Nanobody variants against a phage terminase small subunit

The nanobody covers a surface where two helices lie beside short strands and a loop, with exposed aromatic rings and a proline bordered by acidic side chains. This surface belongs to a putative phage terminase small subunit of the P27 family. All structures and effects on binding described here are computed, and none is measured.

Target sequence: MNKPRQPRYADIFRGDAEKEAEAKAVWHEVVGELDEKGLITETRLKIADRYARACAEYAVLYPIAASEGPVKTGPNGGDVFNFNWSACEKLNDRMAKFEDQLRLDLRHSDVSEKPAPANPTKADDYLD

Starting nanobody: QVQLVESGGGLVQAGGSLRLSCAASGFTISDYVSAWFRRAPGKEREFVAAISAKGGRTFYTDSVKGRFTISRDHAKNTVSLQMNSLRPEDTAVYYCATVDIETEKIYWGQGTRVTVSA

Computed backbone of the complex, before any changes:
């Protein structure tokens, strides 16, 4: 099978080198895993692209949300739910769903963290 | 009648450990964003750690990364903060907070005092 063409993340994230680099890295990792498992389809490649974009957005937004926390002081001095945190929650939900749909068993290769797998892969199963 | 009650605070020597616990009643804590904040004397409230509603992803402010661990216990309906390698700078009143992501309503505990002696 010919290698699938990577989306043009340089064009998609123009002016944001961090998002571009993250999306590219995630795409190659995910498509490599799908290829090893014999799971490449046109539909899964579209999901892999959406996943890579969500991961790129998350990577940039997470440090902001983490530094601010889920509760901020609002314009009137009261406590409000942080918009950046709400966005991270939505991205987390999307990323977990895409990982399940792609049947990924990804592990972080970063030296500083070893998170538990978000969703264990169920071999040869369809979605719930 | 949503309530959050913190416990586990106290006096500890620098380098020591404490485990804070936040017991929730009136709701299921795993359905909510849970967080720990702290307020040192004369300072503004500071974000410390949080755990997402779904997926259990954790977030930490830089000054506590690698030393503090937030976790949830569904059976006990609690969120906990394991604090290791404590420093005098960690001295504060620690507050548990939860956020209902559907209504965006925020609930706070009363606080538990942590004092880290040099």
């Amino acid at each position: 099978m010919n290698k699938p063409r990577q989306p043009r993340y340089a064009d998609i994230f123009r002016g944001d080198a961090e998002k571009e680099a993250e999306a590219k890295a995630v795409w190659h990792e995910v498509v490599g895993e799908l290829d090893e498992k014999g799971l490449i389809t046109e539909t899964r490649l579209k999901i892999a692209d959406r996943y890579a974009r969500a991961c790129a957005e998350y990577a940039v937004l997470y440090p902001i949300a983490a530094s601010e926390g889920p509760v901020k002081t609002g314009p009137n001095g009261g406590d409000v739910f942080n918009f950046n945190w709400s966005a991270c929650e939505k991205l987390n939900d999307r990323m977990a769903k895409f990982e399940d749909q792609l049947r990924l068993d990804l592990r972080h290769s970063d030296v500083s963290e070893k998170p538990a797998p978000a969703n264990p892969t169920k071999a040869d199963d369809y979605l719930d | 009648q949503v309530q959050l009650v913190e416990s586990g605070g106290g006096l500890v020597q620098a380098g020591g450990s404490l485990r804070l616990s936040c017991a929730a009643s009136g709701f299921t804590i795993s359905d909510y964003v849970s967080a720990w904040f702290r307020r040192a004397p004369g300072k503004e409230r500071e974000f410390v750690a949080a755990i997402s509603a779904k997926g259990g992803r954790t977030f930490y402010t830089d000054s506590v990364k690698g030393r503090f661990t937030i976790s949830r216990d569904h059976a006990k309906n609690t969120v906990s903060l394991q604090m290791n390698s404590l420093r005098p700078e960690d001295t504060a009143v620690y507050y548990c907070a939860t956020v209902d992501i559907e209504t965006e309503k925020i609930y706070w505990g009363q606080g538990t005092r942590v004092t880290v002696s040099a």

Numbering runs sequentially along each chain, without an antibody scheme. At the start, binder V33, A35, F37, F47 and A50 gather around target P70. CDR2 faces the helices, CDR3 covers target F81 and its neighbors, and binder R45 forms a salt bridge with target D79. Every substitution is in the binder, and each variant is compared with its parent, the best design up to that point.

Q: What does A50→D/R57→K do?

A: The pair is predicted to weaken binding. In the parent, A50 rests against target P70 and W85, while R57 touches target Y58 and hydrogen-bonds to target N92. The variant has no reliable modelled pose. A carboxylate beside two nonpolar rings is a plausible cost, though the substitutions are not separated.

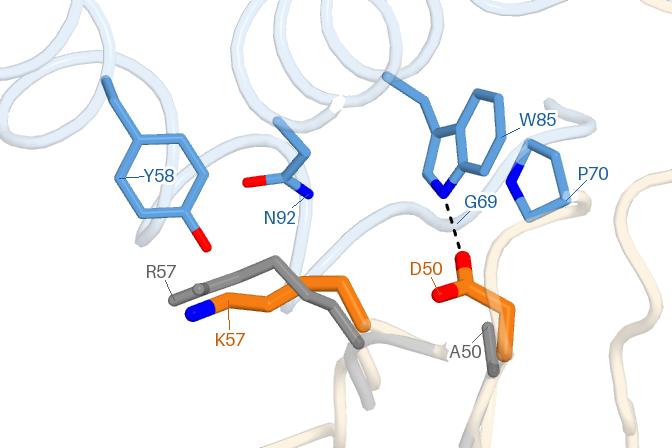
Binder A50→D/R57→K with target Y58, P70, W85 and N92, showing old side chains in gray, new ones in orange and target residues in blue. In every panel, a dashed line is a polar contact in that particular model; only those that persist from model to model count as bonds in the text.

Q: How does V33→K/T58→V fare?

A: Predicted affinity falls. The parent's V33 lies against target P70 and W85, and its T58 makes a backbone hydrogen bond to target Y62. The new contacts are too uncertain to describe. Lysine may suit that hydrophobic patch poorly, but either substitution could contribute.

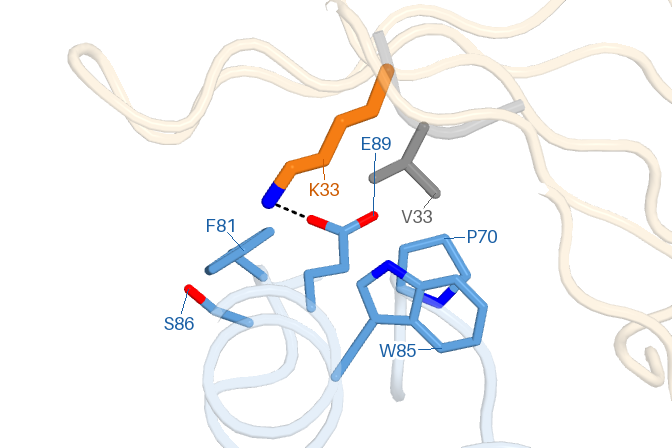
Binder V33→K, shown with target P70, F81 and W85.

Q: What follows from A50→R alone?

A: It is computed to be unfavorable. Alanine's methyl group fits against target P70 and W85, whereas the arginine variant cannot be placed with confidence. Together with the aspartate variant, this suggests a site with little tolerance for extra bulk or for either charge.

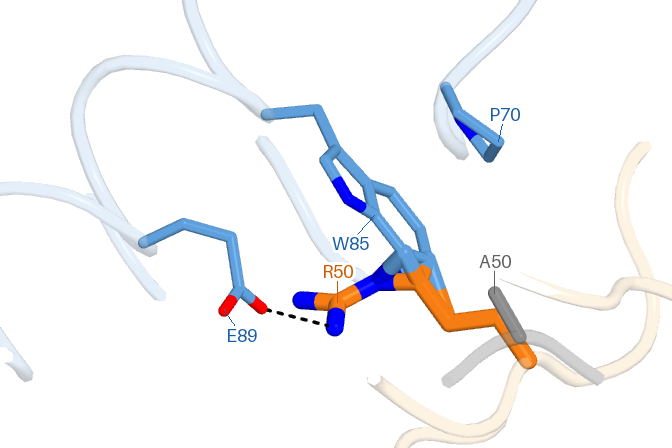
Binder A50→R, shown with target P70, W85 and E89.

Q: How does R57→N compare with the parent?

A: Predicted affinity is about the same, and the parent stays. Asparagine hydrogen-bonds to target Y58 but gives up arginine's packing and its bond to target N92. Binder F37 also loses target P70, and binder F47 loses target A66. The new bond may offset these losses.

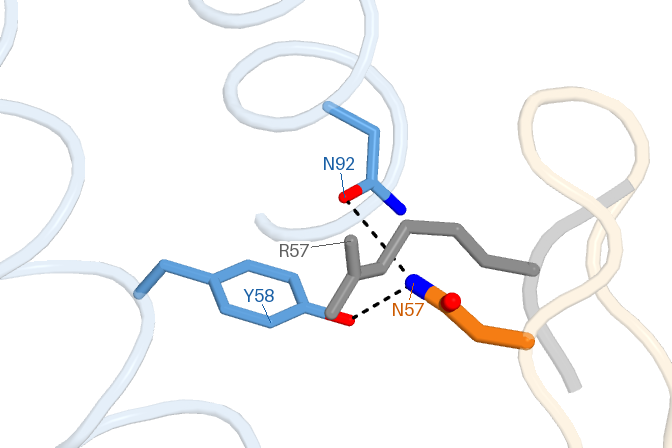
Binder R57→N with target Y58 and N92.

Q: What is the effect of T58→I?

A: It is predicted to strengthen binding, and the variant becomes the parent. The backbone hydrogen bond to target Y62 survives. As the pose shifts, binder K54 gains a backbone bond to target E89 and binder W108 settles against target D79, while binder F47 leaves target A66. The benefit may come from this repositioning, since the contact at position 58 itself does not explain it.

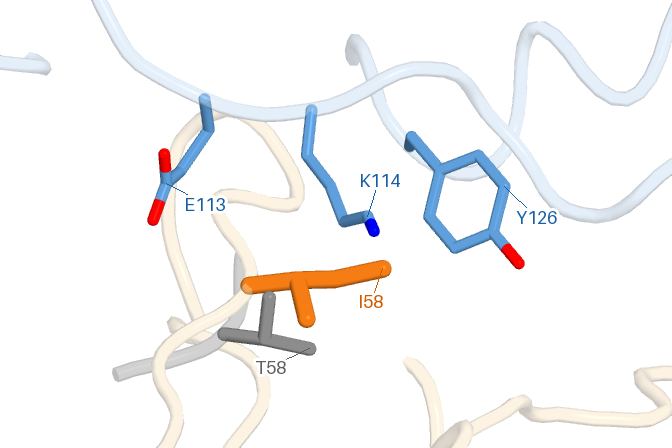
Binder T58→I, shown with target E113, K114 and Y126.

Q: What happens with G56→I?

A: This substitution is predicted to be harmful. Neither residue keeps a steady contact with the target, but the pose moves and binder K54 loses its backbone bond to target E89. Glycine may allow a loop shape that branched isoleucine cannot easily adopt.

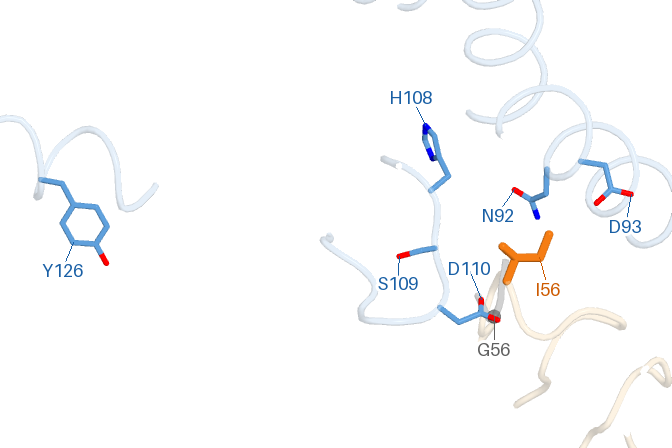
Binder G56→I, shown with target N92, D93 and D110.

Q: How does V33→K/G56→L/F59→W/E104→S fare?

A: Predicted affinity falls sharply, and no dependable pose emerges. In the parent, V33 touches target P70, F81 and W85, F59 meets target Y62, A66 and W85, and E104 lies against target F81. G56 has no lasting contact. Lysine at 33 and a bulky residue at 56 both echo earlier unfavorable variants, but the blame cannot be divided.

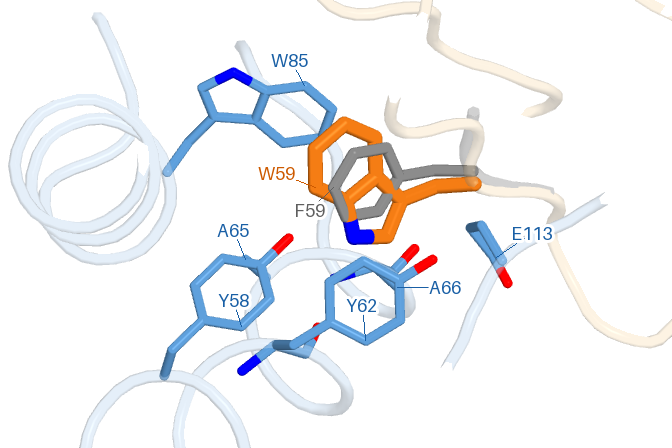
Binder F59→W, laid onto the parent's pose, with target Y62, A66 and W85.

Q: What does R57→W do?

A: It is predicted to be harmless but no real help, so it is not kept. Arginine only grazes target Y58 and N92 in this parent, and tryptophan lies more fully against both. Closer contact evidently need not raise predicted affinity.

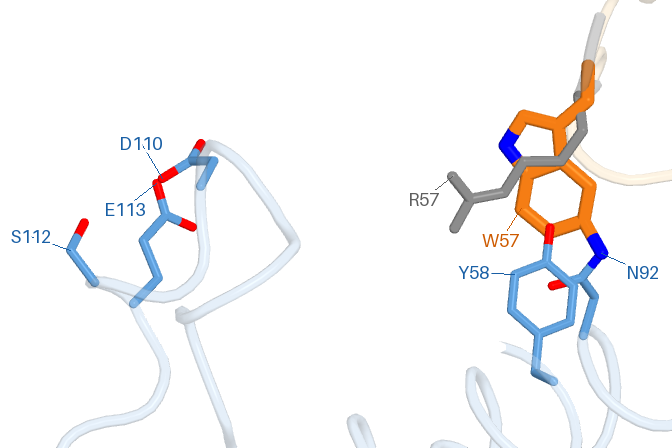
Binder R57→W with target Y58, N92 and D110.

Q: What comes of F59→Y/E104→T?

A: The pair is computed to be favorable and is carried forward. Y59 keeps phenylalanine's contacts with target Y62, A66 and W85 and adds hydrogen bonds to target E89 and N92. T104 touches target F81, as glutamate does. In the shifted pose, target E89 trades backbone bonds from binder A53 and K54 for a hydrogen bond with binder S52 and a salt bridge with binder R57. Binder F47 also regains target A66. The polar network may help, as may removing a negative charge near an acidic surface, but neither substitution is tested alone.

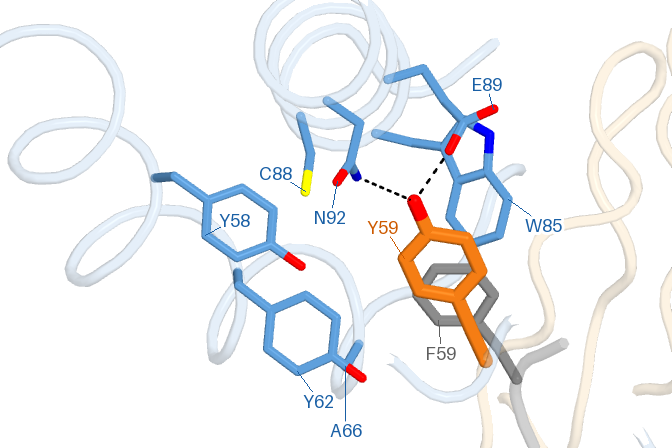
Binder F59→Y with target Y62, W85, E89 and N92.

Q: How does G55→K/R57→W/Y59→F/I101→E compare?

A: Predicted affinity rises, making this the new parent. K55 reaches target D93, where glycine has no steady contact. W57 gives up arginine's salt bridges to target E89 and D93, but spreads across target N92, D93 and A96 and hydrogen-bonds to that aspartate. F59 loses tyrosine's hydrogen bonds and sits against target Y62, W85 and C88. E101 keeps isoleucine's contact with target F81 while bringing a like charge near target E89. The pose shifts too, and the net gain may hide individual costs.

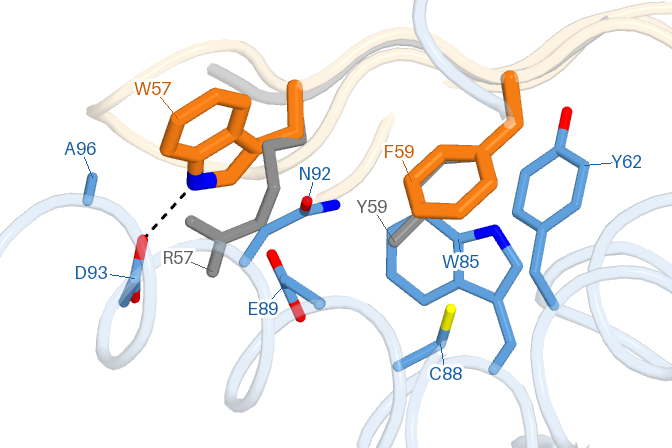
Binder R57→W/Y59→F with target Y62, W85, C88, N92, D93 and A96.

Q: What is the effect of S52→Y/I106→R?

A: It is predicted to weaken binding greatly. The parent's small S52 nestles against target W85 and E89, and its I106 covers target V71, D79 and V80. No trustworthy pose shows where the replacements go. Tyrosine may crowd the helix, and arginine may spoil the hydrophobic fit along the strands despite the nearby aspartate.

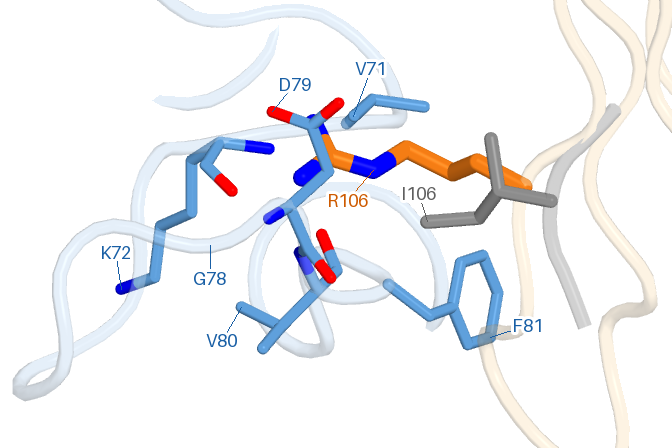
Binder I106→R, laid onto the parent's pose, with target V71, D79 and V80.

Q: What happens with V99→S?

A: Predicted affinity drops steeply. Serine still touches target F81, as valine does, although the pose moves. The contacts alone do not account for so large a loss. A likely reason is that a small hydroxyl side chain covers an aromatic ring much less well than valine's branched hydrocarbon.

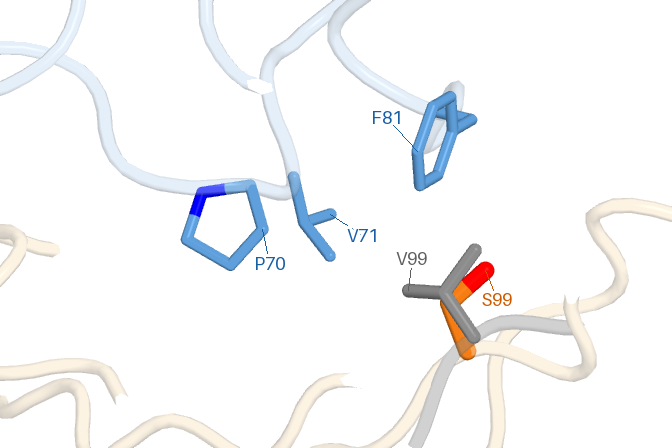
Binder V99→S with target P70, V71 and F81.

Q: What follows from W57→R?

A: This reversal is computed to be unfavorable. Arginine restores salt bridges to target E89 and D93 and still touches target N92, but loses target A96. In the altered pose, binder S52 leaves target W85 and E89, and binder F59 exchanges target C88 for E89. Tryptophan is thus preferred here although the two rank alike in an earlier parent, which suggests that its value depends on the surrounding residues and pose.

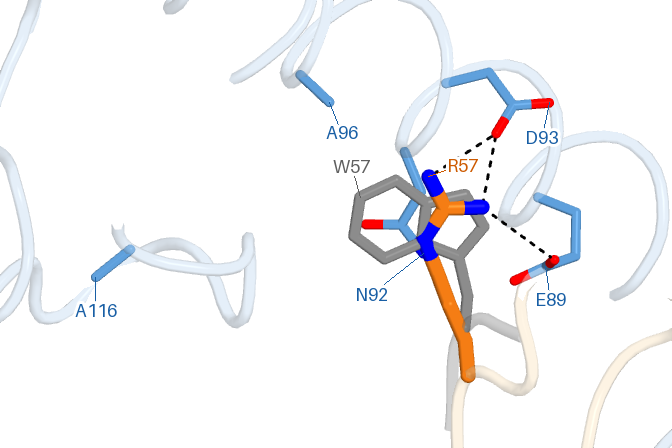
Binder W57→R with target E89, N92, D93 and A96.

Q: How does I51→Y/I58→D/F59→L/I106→A fare?

A: The set is predicted to be very harmful. Position 51 has no steady target contact either way. D58 loses the contact that I58 now makes with target P117. L59 keeps target Y62 and W85 but swaps target C88 for A65 and A66. A106 retains target V71 while losing D79 and V80. The pose shifts, and binder W57 parts from target D93. Reduced hydrophobic coverage may outweigh new hydrogen bonds to target Y58 and E89, though no single cause is isolated.

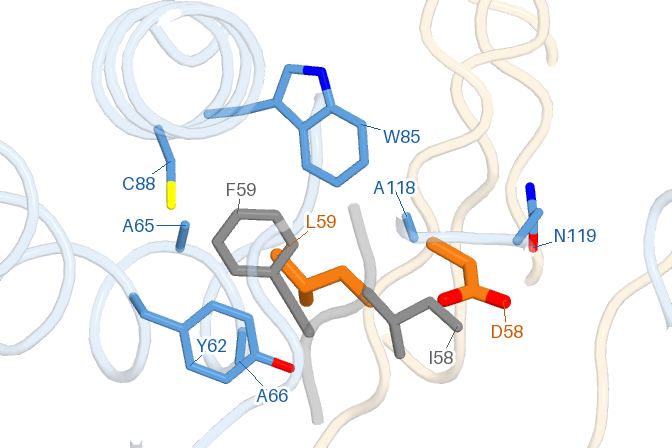
Binder I58→D/F59→L with target Y62, A65, A66, W85 and C88.

Q: What does K54→S/K55→G/W57→R/I58→T do?

A: Predicted affinity falls a long way. Position 54 makes no stable contact before or after. G55 loses target D93, T58 loses target P117, and R57 replaces tryptophan's broad contact with salt bridges to target E89 and D93. The pose also moves. The loss exceeds that of W57→R alone, so the other substitutions probably add to it, perhaps partly by removing two lysines near an acidic helix.

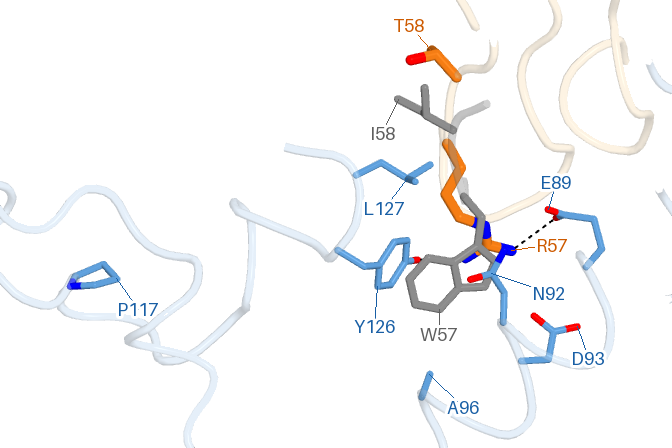
Binder W57→R/I58→T with target E89, N92, D93, A96 and P117.

Q: What comes of S52→T/K55→F?

A: The pair is computed to be strongly unfavorable. Both positions keep their partners, T52 against target W85 and E89 and F55 against target D93, but the pose shifts and binder W57 loses its packing against target D93. Threonine's extra methyl may crowd the site, or phenylalanine may be a poor neighbor for aspartate. The contacts do not settle which.

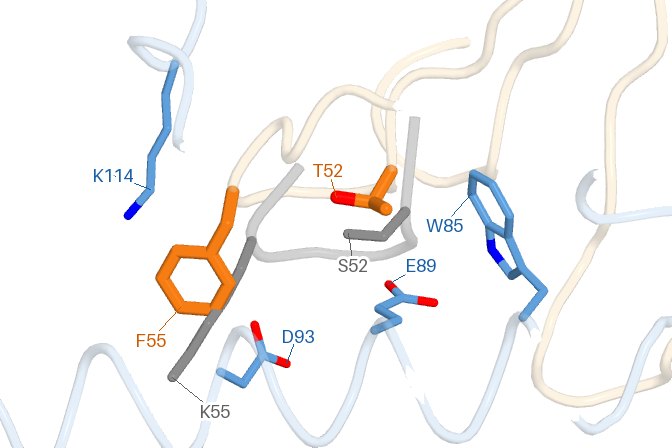
Binder S52→T/K55→F with target W85, E89 and D93.

Q: How does V33→I/W57→Y/I58→T/T104→E compare?

A: It is predicted to weaken binding substantially. I33 adds target F81 to valine's contacts, and E104 touches that ring just as threonine does. Y57 hydrogen-bonds to target D93 and the backbone of target N92, but lacks tryptophan's packing against target D93 and A96. T58 loses target P117 and only brushes target Y62. Less nonpolar contact at 57 and 58 is a possible cause, although all four changes arrive together.

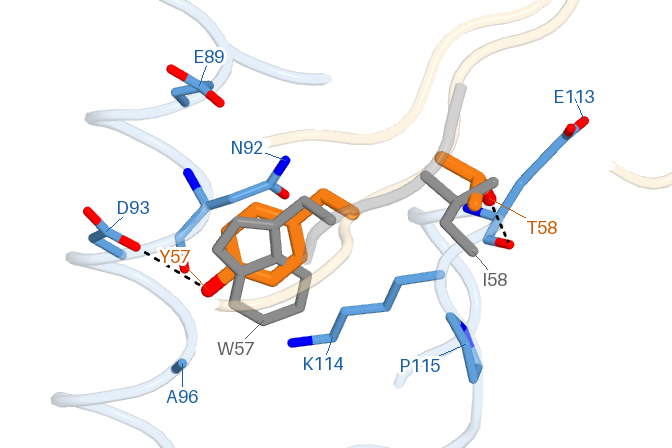
Binder W57→Y/I58→T with target N92, D93 and A96.

Q: What is the effect of A50→M/S52→E/A53→N/K55→H?

A: Predicted affinity falls markedly, and the variant has no credible pose. In the parent, A50 meets target P70 and W85, S52 meets target W85 and E89, A53 skims target E89, and K55 touches target D93. Methionine may overfill the space at 50, and glutamate may repel target E89, but these remain inferences.

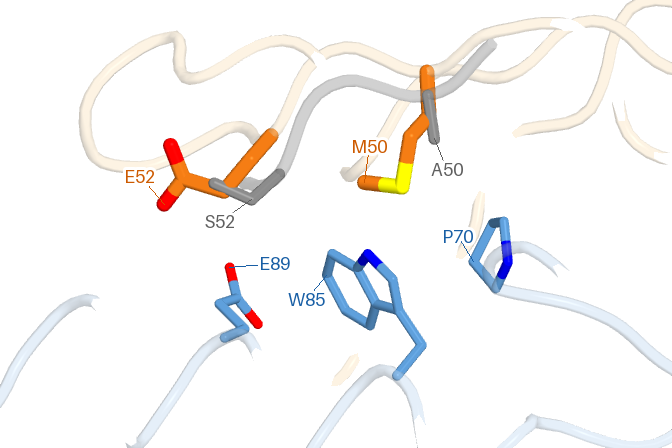
Binder A50→M/S52→E with target P70, W85 and E89.

The best design overall is the parent produced by G55→K/R57→W/Y59→F/I101→E. It differs from the start by G55→K/R57→W/T58→I/I101→E/E104→T, with position 59 back at phenylalanine. Its predicted binding is far better than that of the start, and its modelled interface is moderately confident.

Final nanobody: QVQLVESGGGLVQAGGSLRLSCAASGFTISDYVSAWFRRAPGKEREFVAAISAKKGWIFYTDSVKGRFTISRDHAKNTVSLQMNSLRPEDTAVYYCATVDEETTKIYWGQGTRVTVSA

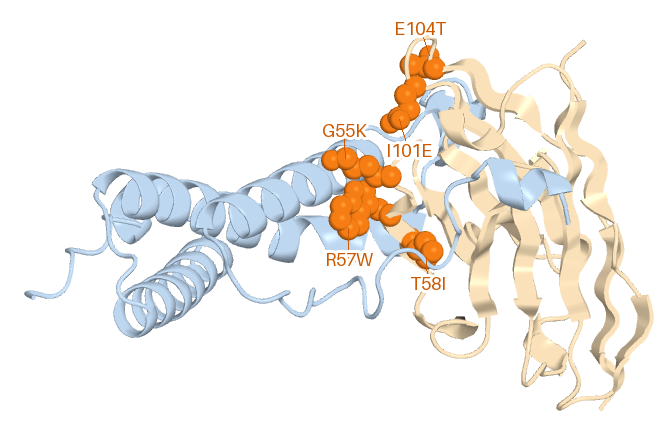
The whole final complex, with the target in pale blue, the binder in pale orange and side chains that differ from the start as orange spheres.

The predictions favor a binder that covers target P70, F81 and W85 with compact nonpolar side chains: valine at 33, alanine at 50 and valine at 99. Single substitutions support the last two directly. Binder I106 extends this coverage along the strands, and binder F59 lays a ring against target Y62 and W85, where tyrosine also appears in a favorable variant. Binder A35, F37, F47, R45 and W108 contact the target around P70 and D79 but are never varied, so their preferences are unknown.

Along the acidic helix, the predictions favor tryptophan at binder position 57 when it can reach target N92, D93 and A96, with isoleucine next door at 58. A small serine at 52, lysine at 55 and threonine at 104 fit the best design, though their evidence comes only from combined substitutions, and binder E101 may simply be tolerated. The predictions argue against bulky or charged residues at binder position 50, serine at 99 and a large replacement for glycine at 56, and less directly against lysine at 33, larger residues at 52 and the loss of isoleucine at 106.